Engineer: The target is a HicB-like antitoxin domain-containing protein from Chroococcales: MPTLPIFFFNMITYIATIHKDKDSDYGVQFYDFPGCISAGESIEEAKMMAKEALIGHINLMVTDGDVIPTPSTLESILKDKDYQDAVAFTTVEISEAILTNENLYVKNM

The starting design is a 78-residue minibinder: MISKPVERLVFELLQSIEALFRGMPFTKRLAQSIEDIFEEALKKTSHLPDDVQQKLLQRAFRRMIVTLNRYMDRRKRR

Here is the predicted structure of the unmutated complex.
């Protein structure tokens, strides 16, 4: 019953970039996950939506058998012109268990 | 060069995304990145059989729709 180390996987941190035009919501993108996109009406909402978006996107990638990329550093991301105009950044921490699809069939405790 | 079935699929997927989110206040960057994702996927899979290419494009579409629908649901509940 006590299975302490089973789900203390290392956490992997990805960076979401948050962007804003004059008349837009706050757009969310992930440099490491093209197509993982969302938005929020405030920076705080965009940060919350970023986490939900990444978890959902990763779950589908794992289901499809795709390789999950290693995270890029902020320094590397900011070398890309498409990401240099971000107005905010947030980190999203993902357990390694999600990356191996183990959370999907781990029994509820 | 892409085949007609694959070209039609890309057009339909892009139209579906635009129709679902028409009038949403996305940044121009976000809108452009949606198109770029499909263009890049086409380039990377251009050597594969049509049915494999179509499956990969549908996976990319599904991943985007899941997250965008959640954003739209939250916006409607305001």
């Amino acid at each position: 019953m006590p299975t302490l180390p089973i789900f203390f996987f290392n956490m992997i941190t990805y960076i979401a970039t948050i962007h804003k035009d004059k008349d837009s919501d706050y757009g969310v993108q992930f440099y490491d996950f093209p197509g993982c996109i969302s938005a929020g009406e405030s920076i705080e909402e965009a940060k919350m939506m970023a986490k939900e978006a990444l978890i959902g996107h990763i779950n589908l990638m794992v289901t499809d058998g795709d390789v999950i990329p290693t995270p890029s550093t902020l320094e590397s991301i900011l070398k890309d012109k498409d990401y240099q105009d971000a107005v905010a950044f947030t980190t999203v921490e993902i357990s390694e268990a999600i990356l191996t699809n183990e959370n999907l069939y781990v029994k509820n405790m | 060069m892409i085949s007609k079935p694959v070209e039609r699929l890309v057009f339909e997927l892009l139209q579906s995304i635009e129709a679902l989110f028409r009038g949403m206040p996305f940044t121009k960057r976000l809108a452009q990145s949606i198109e770029d994702i499909f263009e890049e996927a086409l380039k990377k899979t251009s050597h594969l059989p049509d049915d494999v290419q179509q499956k990969l494009l549908q996976r990319a579409f599904r991943r985007m729709i899941v997250t965008l629908n959640r954003y739209m649901d939250r916006r409607k509940r305001r």

How does it sit?

Analyst: All structures here, and all verdicts on binding, are computed rather than measured. The binder's second and third helices gather around the target's strand residue I37. The third also runs along a target helix, offering arginines to acidic side chains. The binder's loop at P25 to T27 lies beside the target's K20 to D25.

Engineer: Binder R63 lies against target H57, L60 and M61 and forms salt bridges with D64 and D66. What happens to binding with R63Y?

Analyst: It is predicted to get much weaker, and no reliable pose emerges. Tyrosine probably cannot replace a positive charge held between those aspartates.

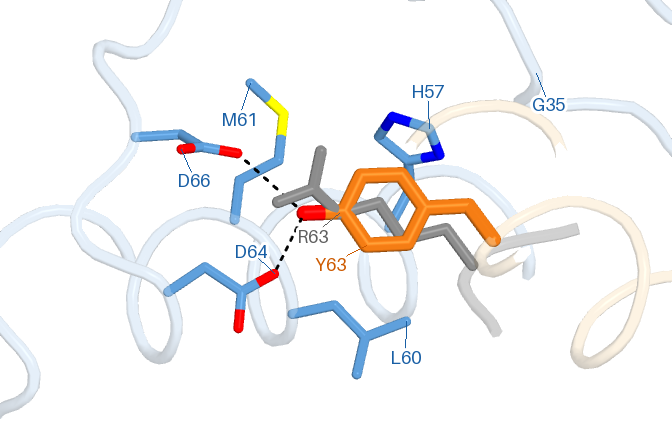
R63Y near target H57, L60, D64 and D66, with the old side chain gray, the new one orange and target residues blue. Throughout, dashed lines are the polar contacts of just the one model drawn; the description keeps to bonds found in a majority of the models.

Engineer: Binder M64 touches target G35 and I37. Does changing it along with that arginine, R63E+M64E, leave binding intact?

Analyst: No, predicted binding is badly impaired, with no dependable placement. Charge repulsion at 63 and a carboxylate against a nonpolar surface at 64 could both contribute.

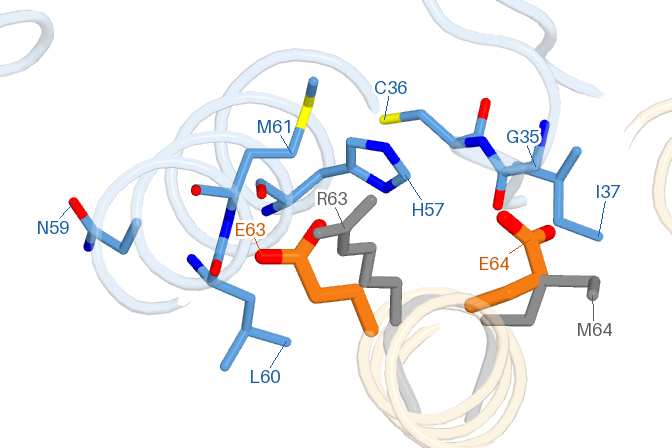
R63E+M64E laid onto the earlier pose, near target G35, I37 and L60.

Engineer: Binder L68 touches target I37, and binder R75 pairs with target D25 and E41. True or false: L68F+R75L would favor binding.

Analyst: False; it is predicted to disfavor it strongly, leaving the pose uncertain. The ring may crowd I37, and leucine cannot form salt bridges, but neither effect is isolated.

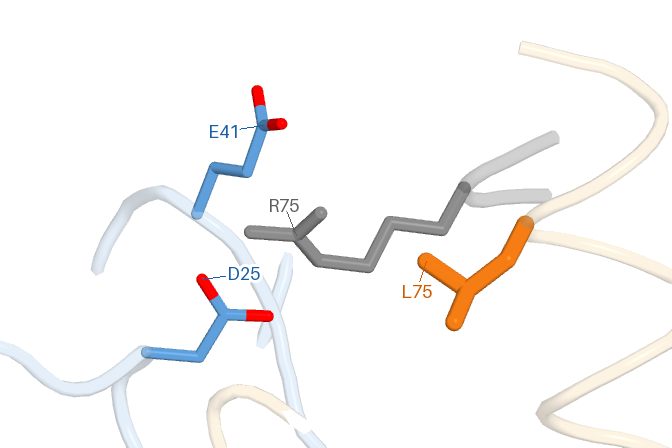
R75L beside target D25 and E41.

Engineer: R63P+L68K replaces the arginine at target D64 and D66 and the leucine at target I37. Does binding go down?

Analyst: Yes, steeply in the prediction, and the binder finds no convincing position. Proline may distort the helix, while lysine brings charge to a hydrophobic contact.

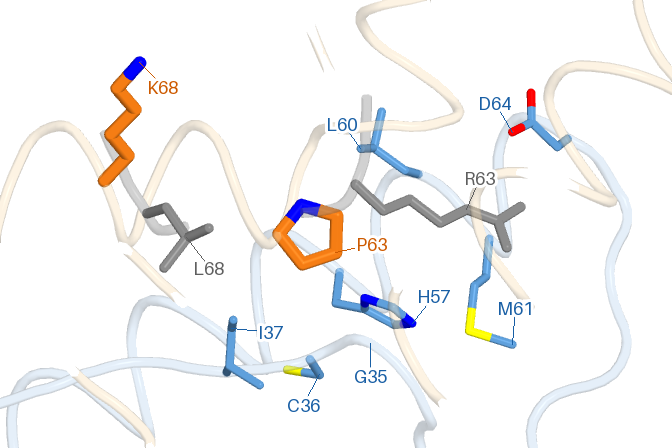
R63P+L68K near target I37, L60 and D64.

Engineer: Binder Y71 hydrogen-bonds to target D25 and rests on A39. What does Y71E do?

Analyst: Predicted binding gets much weaker, without a trustworthy pose. Glutamate gives up the ring and probably repels D25.

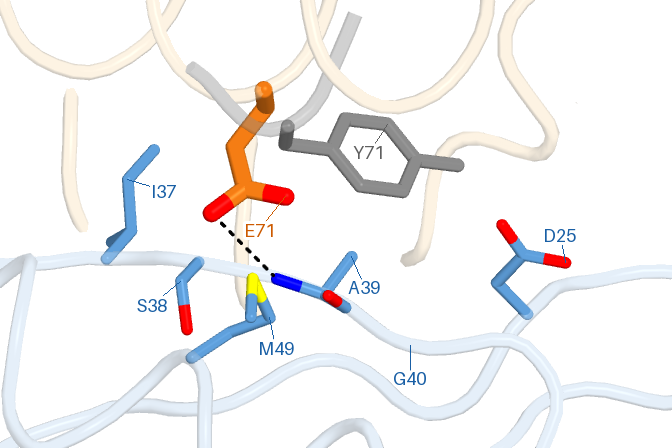
Y71E near target D25 and A39.

Engineer: Binder S33 grazes target Q29 and I37; binder R74 touches target M49 and pairs with E52. Does S33T+R74Y preserve binding?

Analyst: Yes, predicted binding is essentially untouched. T33 hydrogen-bonds to target Q29, and Y74 lies against E45, M48 and M49. These contacts may offset the lost salt bridge, but the starting design remains the reference, our best so far.

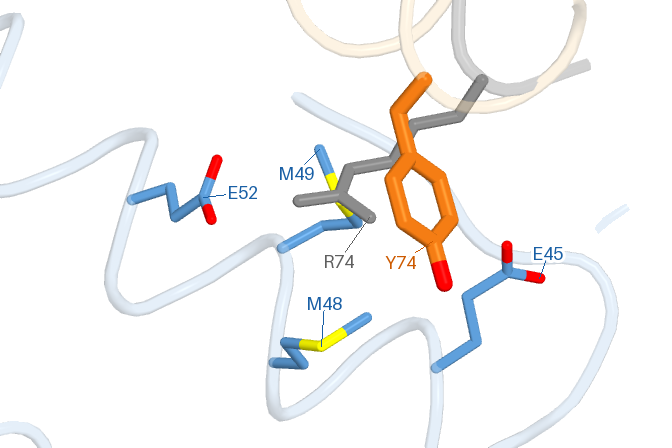
R74Y among target E45, M48, M49 and E52.

Engineer: The binder's own I37, in its second helix, touches target P34 and G35. True or false: I37V would favor binding.

Analyst: True, by prediction, and this candidate becomes the reference. Valine keeps only the P34 contact. Binder R29 gains a hydrogen bond to target Q29 but loses its salt bridge to D85, and binder R78 pairs with target E45. Perhaps the smaller side chain lets the helices settle better.

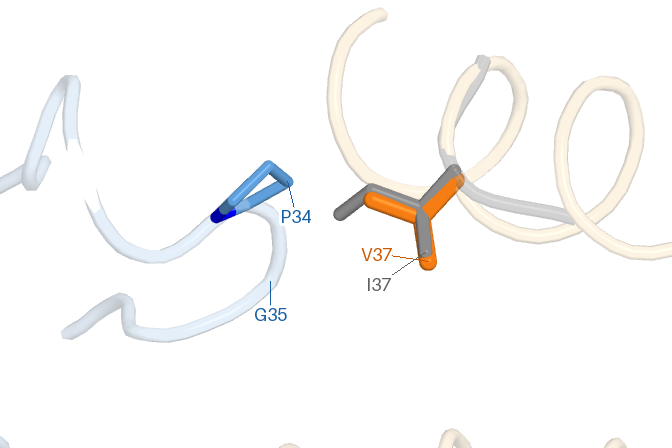
Binder I37V beside target P34 and G35.

Engineer: Binder F26, in the loop, rests on target A39. After F26K, does binding drop?

Analyst: Yes, a large drop is predicted. Lysine only skims target S24 and D25, and neighboring binder P25 loses its contacts with both, including a backbone hydrogen bond. The ring may hold this loop in shape.

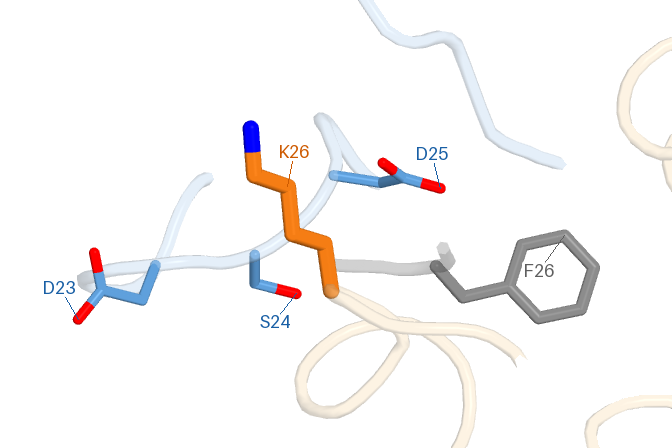
F26K near target D23, S24 and D25, with the old binder laid onto the new pose.

Engineer: What happens with R63E alone, at the arginine bridging target D64 and D66?

Analyst: Predicted binding gets far weaker, and no credible pose remains. Charge reversal here is enough by itself, presumably because glutamate repels the aspartates.

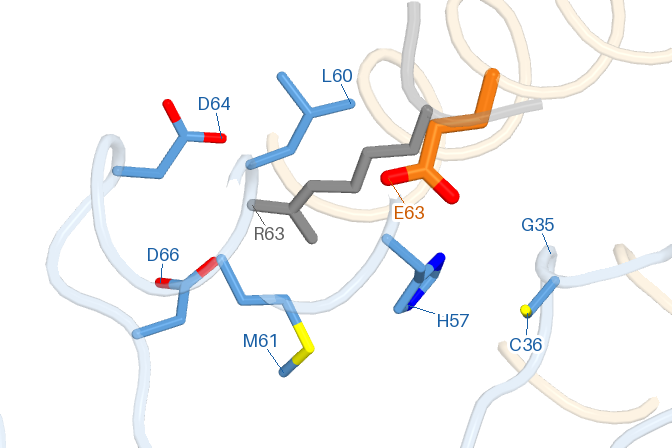
R63E near target L60, D64 and D66.

Engineer: Binder R59 also forms a salt bridge with target D64. Does binding survive R59F?

Analyst: Yes, it is predicted to be much the same, so the reference stays. Phenylalanine still touches D64. This salt bridge seems dispensable, perhaps because binder R63 also engages that aspartate.

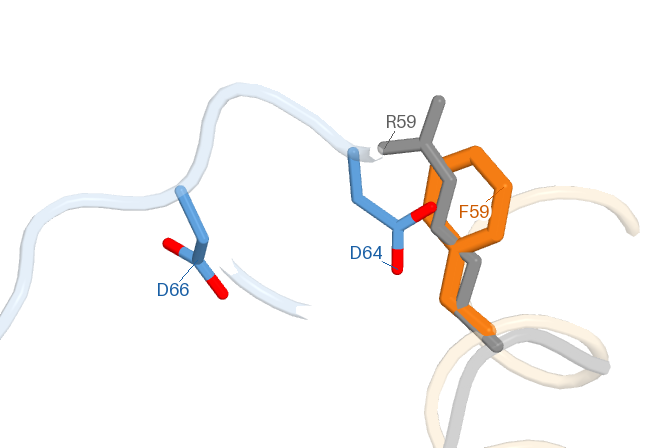
R59F beside target D64 and D66.

Engineer: Binder I17, in the first helix, has no steady target contact, and binder V66 touches target L60. True or false: I17F+V66F would favor binding.

Analyst: True; predicted binding improves, and both substitutions join I37V in the reference. F66 reaches target G56 as well as L60, plausibly filling the space beside the glycine. F17 stays off the interface but could affect the fold, so credit cannot be assigned. Meanwhile, binder F26 loses target A39, and binder R75 loses its salt bridge to E41.

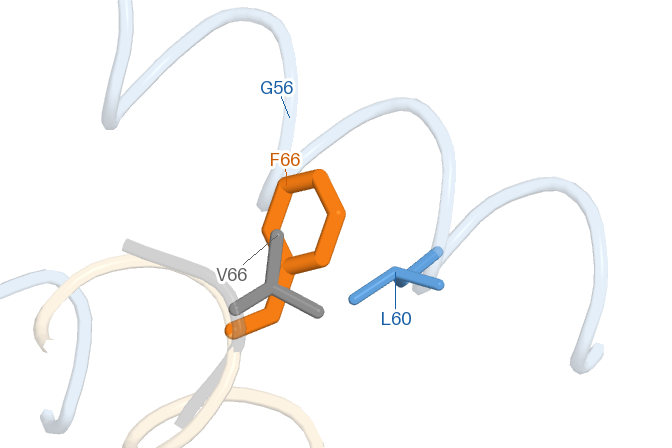
V66F beside target G56 and L60.

Engineer: Binder I34 touches target I37, and binder R75 still pairs with target D25. Does I34V+R75N lower binding?

Analyst: No, it stays level in the prediction, and the reference stands. V34 makes only faint contact with I37, while N75 hydrogen-bonds to target E45. A neutral polar residue can apparently serve at 75, at least in this combination.

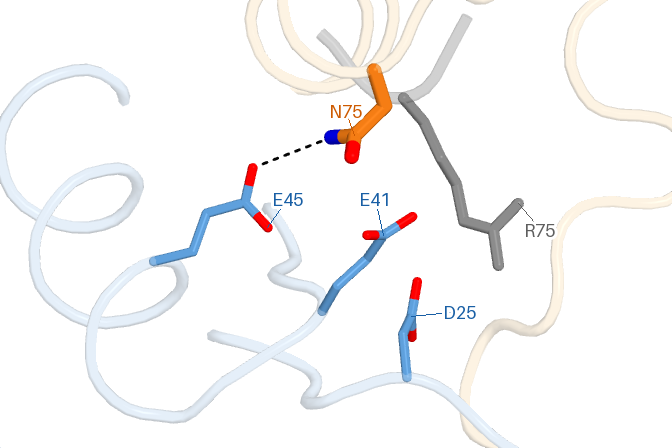
R75N near target D25, E41 and E45.

Engineer: What happens with R63Y+F66L, changing the arginine at target D64 and D66 and the ring over target G56 and L60?

Analyst: Predicted binding gets much weaker. Y63 keeps the H57, L60 and M61 contacts and hydrogen-bonds to D64 and the L60 backbone; L66 still touches G56 and L60. The missing salt bridges are the likely cause, given the earlier R63Y candidate, though the smaller leucine may contribute.

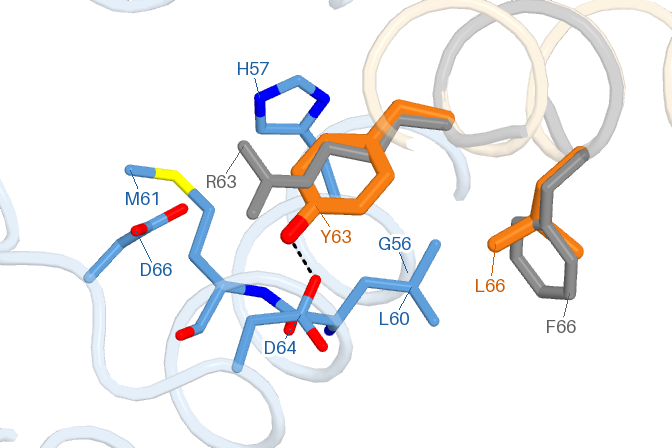
R63Y+F66L near target G56, L60, D64 and D66.

Engineer: In the current reference, binder F26 only brushes target S24. Does F26K leave binding intact here?

Analyst: No, predicted binding is severely impaired. Lysine makes no lasting contact, binder P25 again loses its backbone hydrogen bond to target D25, and binder T27 leaves target K20. This suggests that F26 supports the loop even when it hardly meets the target.

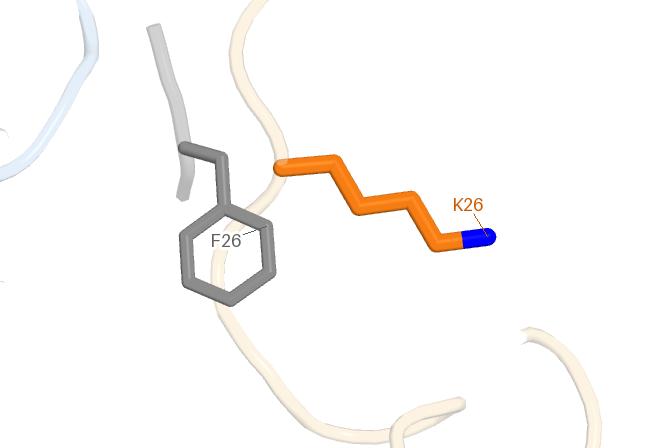
F26K, with no target residue close enough to draw.

Engineer: Binder D50, in the third helix, has no steady target contact. True or false: D50E would favor binding.

Analyst: False; predicted binding is unaffected, and the reference stays. Glutamate keeps the charge and likewise stays clear of the target.

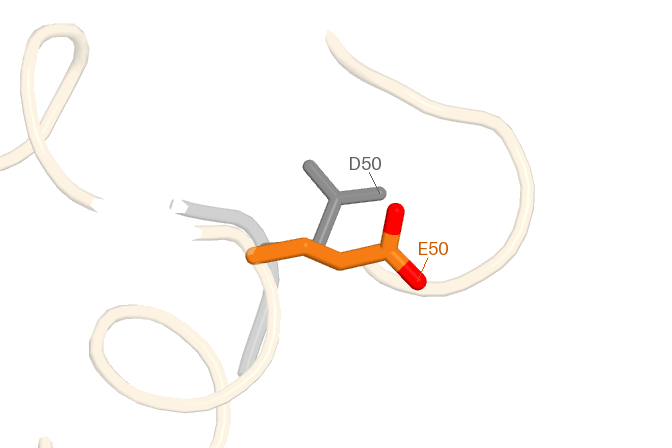
D50E, with no target residue within drawing range.

Engineer: Binder R29 touches target H19 and Q29 and holds D82 by a salt bridge and a backbone hydrogen bond. Binder R63 bridges target D64 and D66. After R29Y+R63L, does binding fall?

Analyst: Yes, it is predicted to fall sharply, with no settled pose. Both charges vanish, but losing R63 might suffice, so this says little about R29.

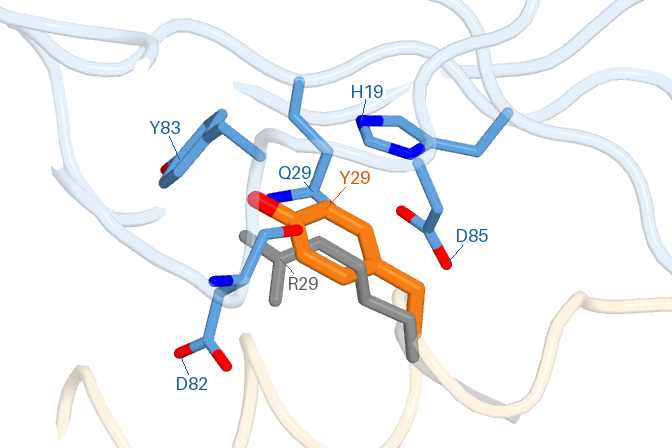
R29Y near target H19, Q29 and D82.

Engineer: Binder R70 pairs with target E52, and binder R75 with target D25. What does R70Y+R75H do to binding?

Analyst: The prediction is far weaker binding. Y70 touches E52 without a salt bridge, and H75 scarcely reaches D25 and E41. Since asparagine is tolerated at 75, R70 is the likelier loss, though that is not isolated.

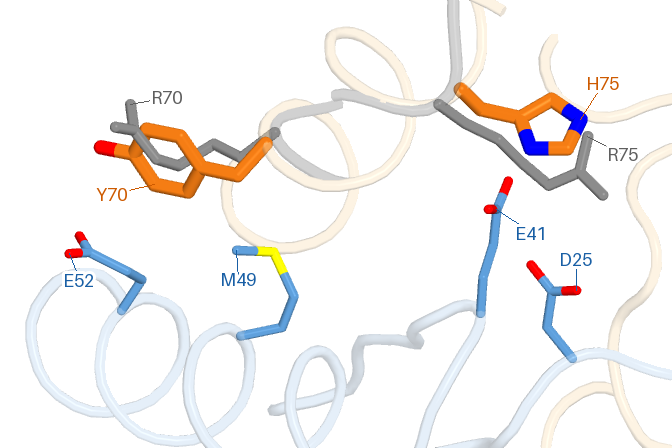
R70Y+R75H near target D25, E41 and E52.

Engineer: Binder N69, on the third helix, makes no steady contact with the target. Does N69A preserve binding?

Analyst: Yes, predicted binding is essentially unchanged, and the reference holds. Alanine makes no steady contact either, and it generally suits a helix.

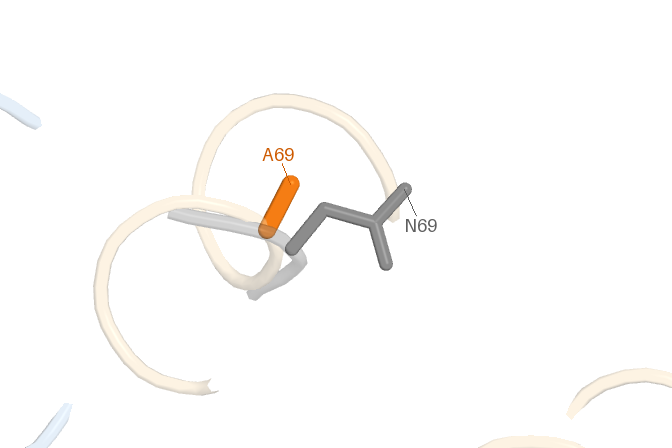
N69A, with no target residue near enough to show.

Engineer: Binder R29 engages target H19, Q29 and D82, and binder L30 touches target I37. True or false: R29S+L30G would favor binding.

Analyst: False; it is predicted to disfavor it heavily. Neither new residue keeps a steady contact, and the binder sits differently. Shortening both side chains probably removes an anchor, and glycine may also loosen the helix.

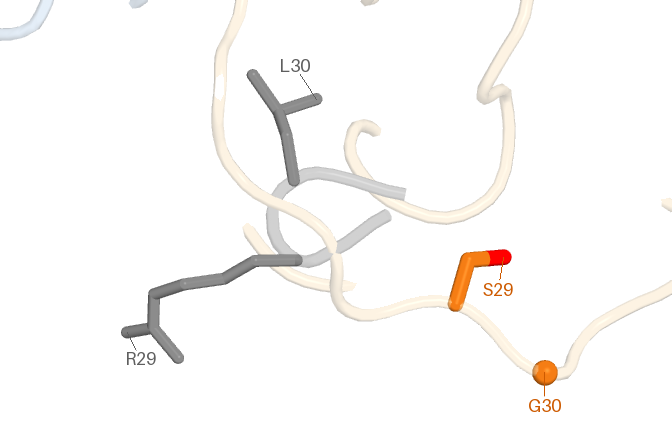
R29S+L30G, with the old binder laid onto the new pose and no target residue close enough to draw.

Engineer: Which design comes out best?

Analyst: The one carrying I17F+I37V+V66F, which has a confidently modelled interface and far better predicted binding than the start: MISKPVERLVFELLQSFEALFRGMPFTKRLAQSIEDVFEEALKKTSHLPDDVQQKLLQRAFRRMIFTLNRYMDRRKRR

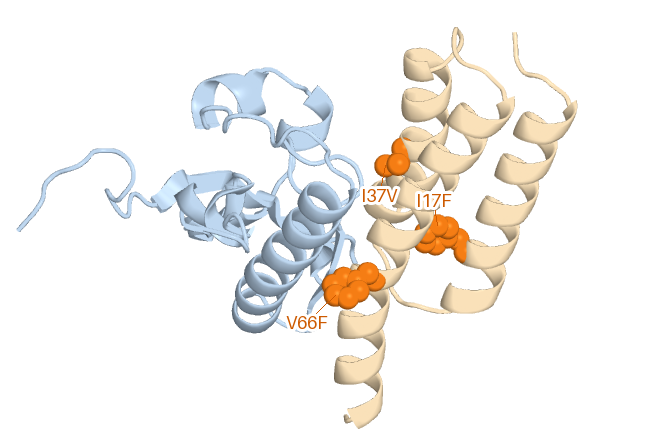
The final complex, with the target pale blue, the binder pale orange and side chains that differ from the start as orange spheres.

Engineer: What does this target want from a binder?

Analyst: The predictions favor a hydrophobic center bordered by well-placed positive charges. Binder L30, I34, M64 and L68 surround target I37, with the small V37 against target P34. A phenylalanine at 66, favored together with F17, covers target G56 and L60.

The clearest requirement is arginine at 63, facing target D64 and D66. The predictions also favor Y71 at target D25 and A39, and F26 apparently supporting the binder's loop. R29 at target D82 and R70 at target E52 look worth keeping, though the evidence comes only from paired substitutions. Binder positions 50, 59, 69, 74 and 75 each tolerate at least one replacement.

They disfavor glutamate at 63 or 71, tyrosine at 63 and lysine at 26. Less certainly, they argue against adding charge around target I37 or cutting back the side chains at binder positions 29 and 30.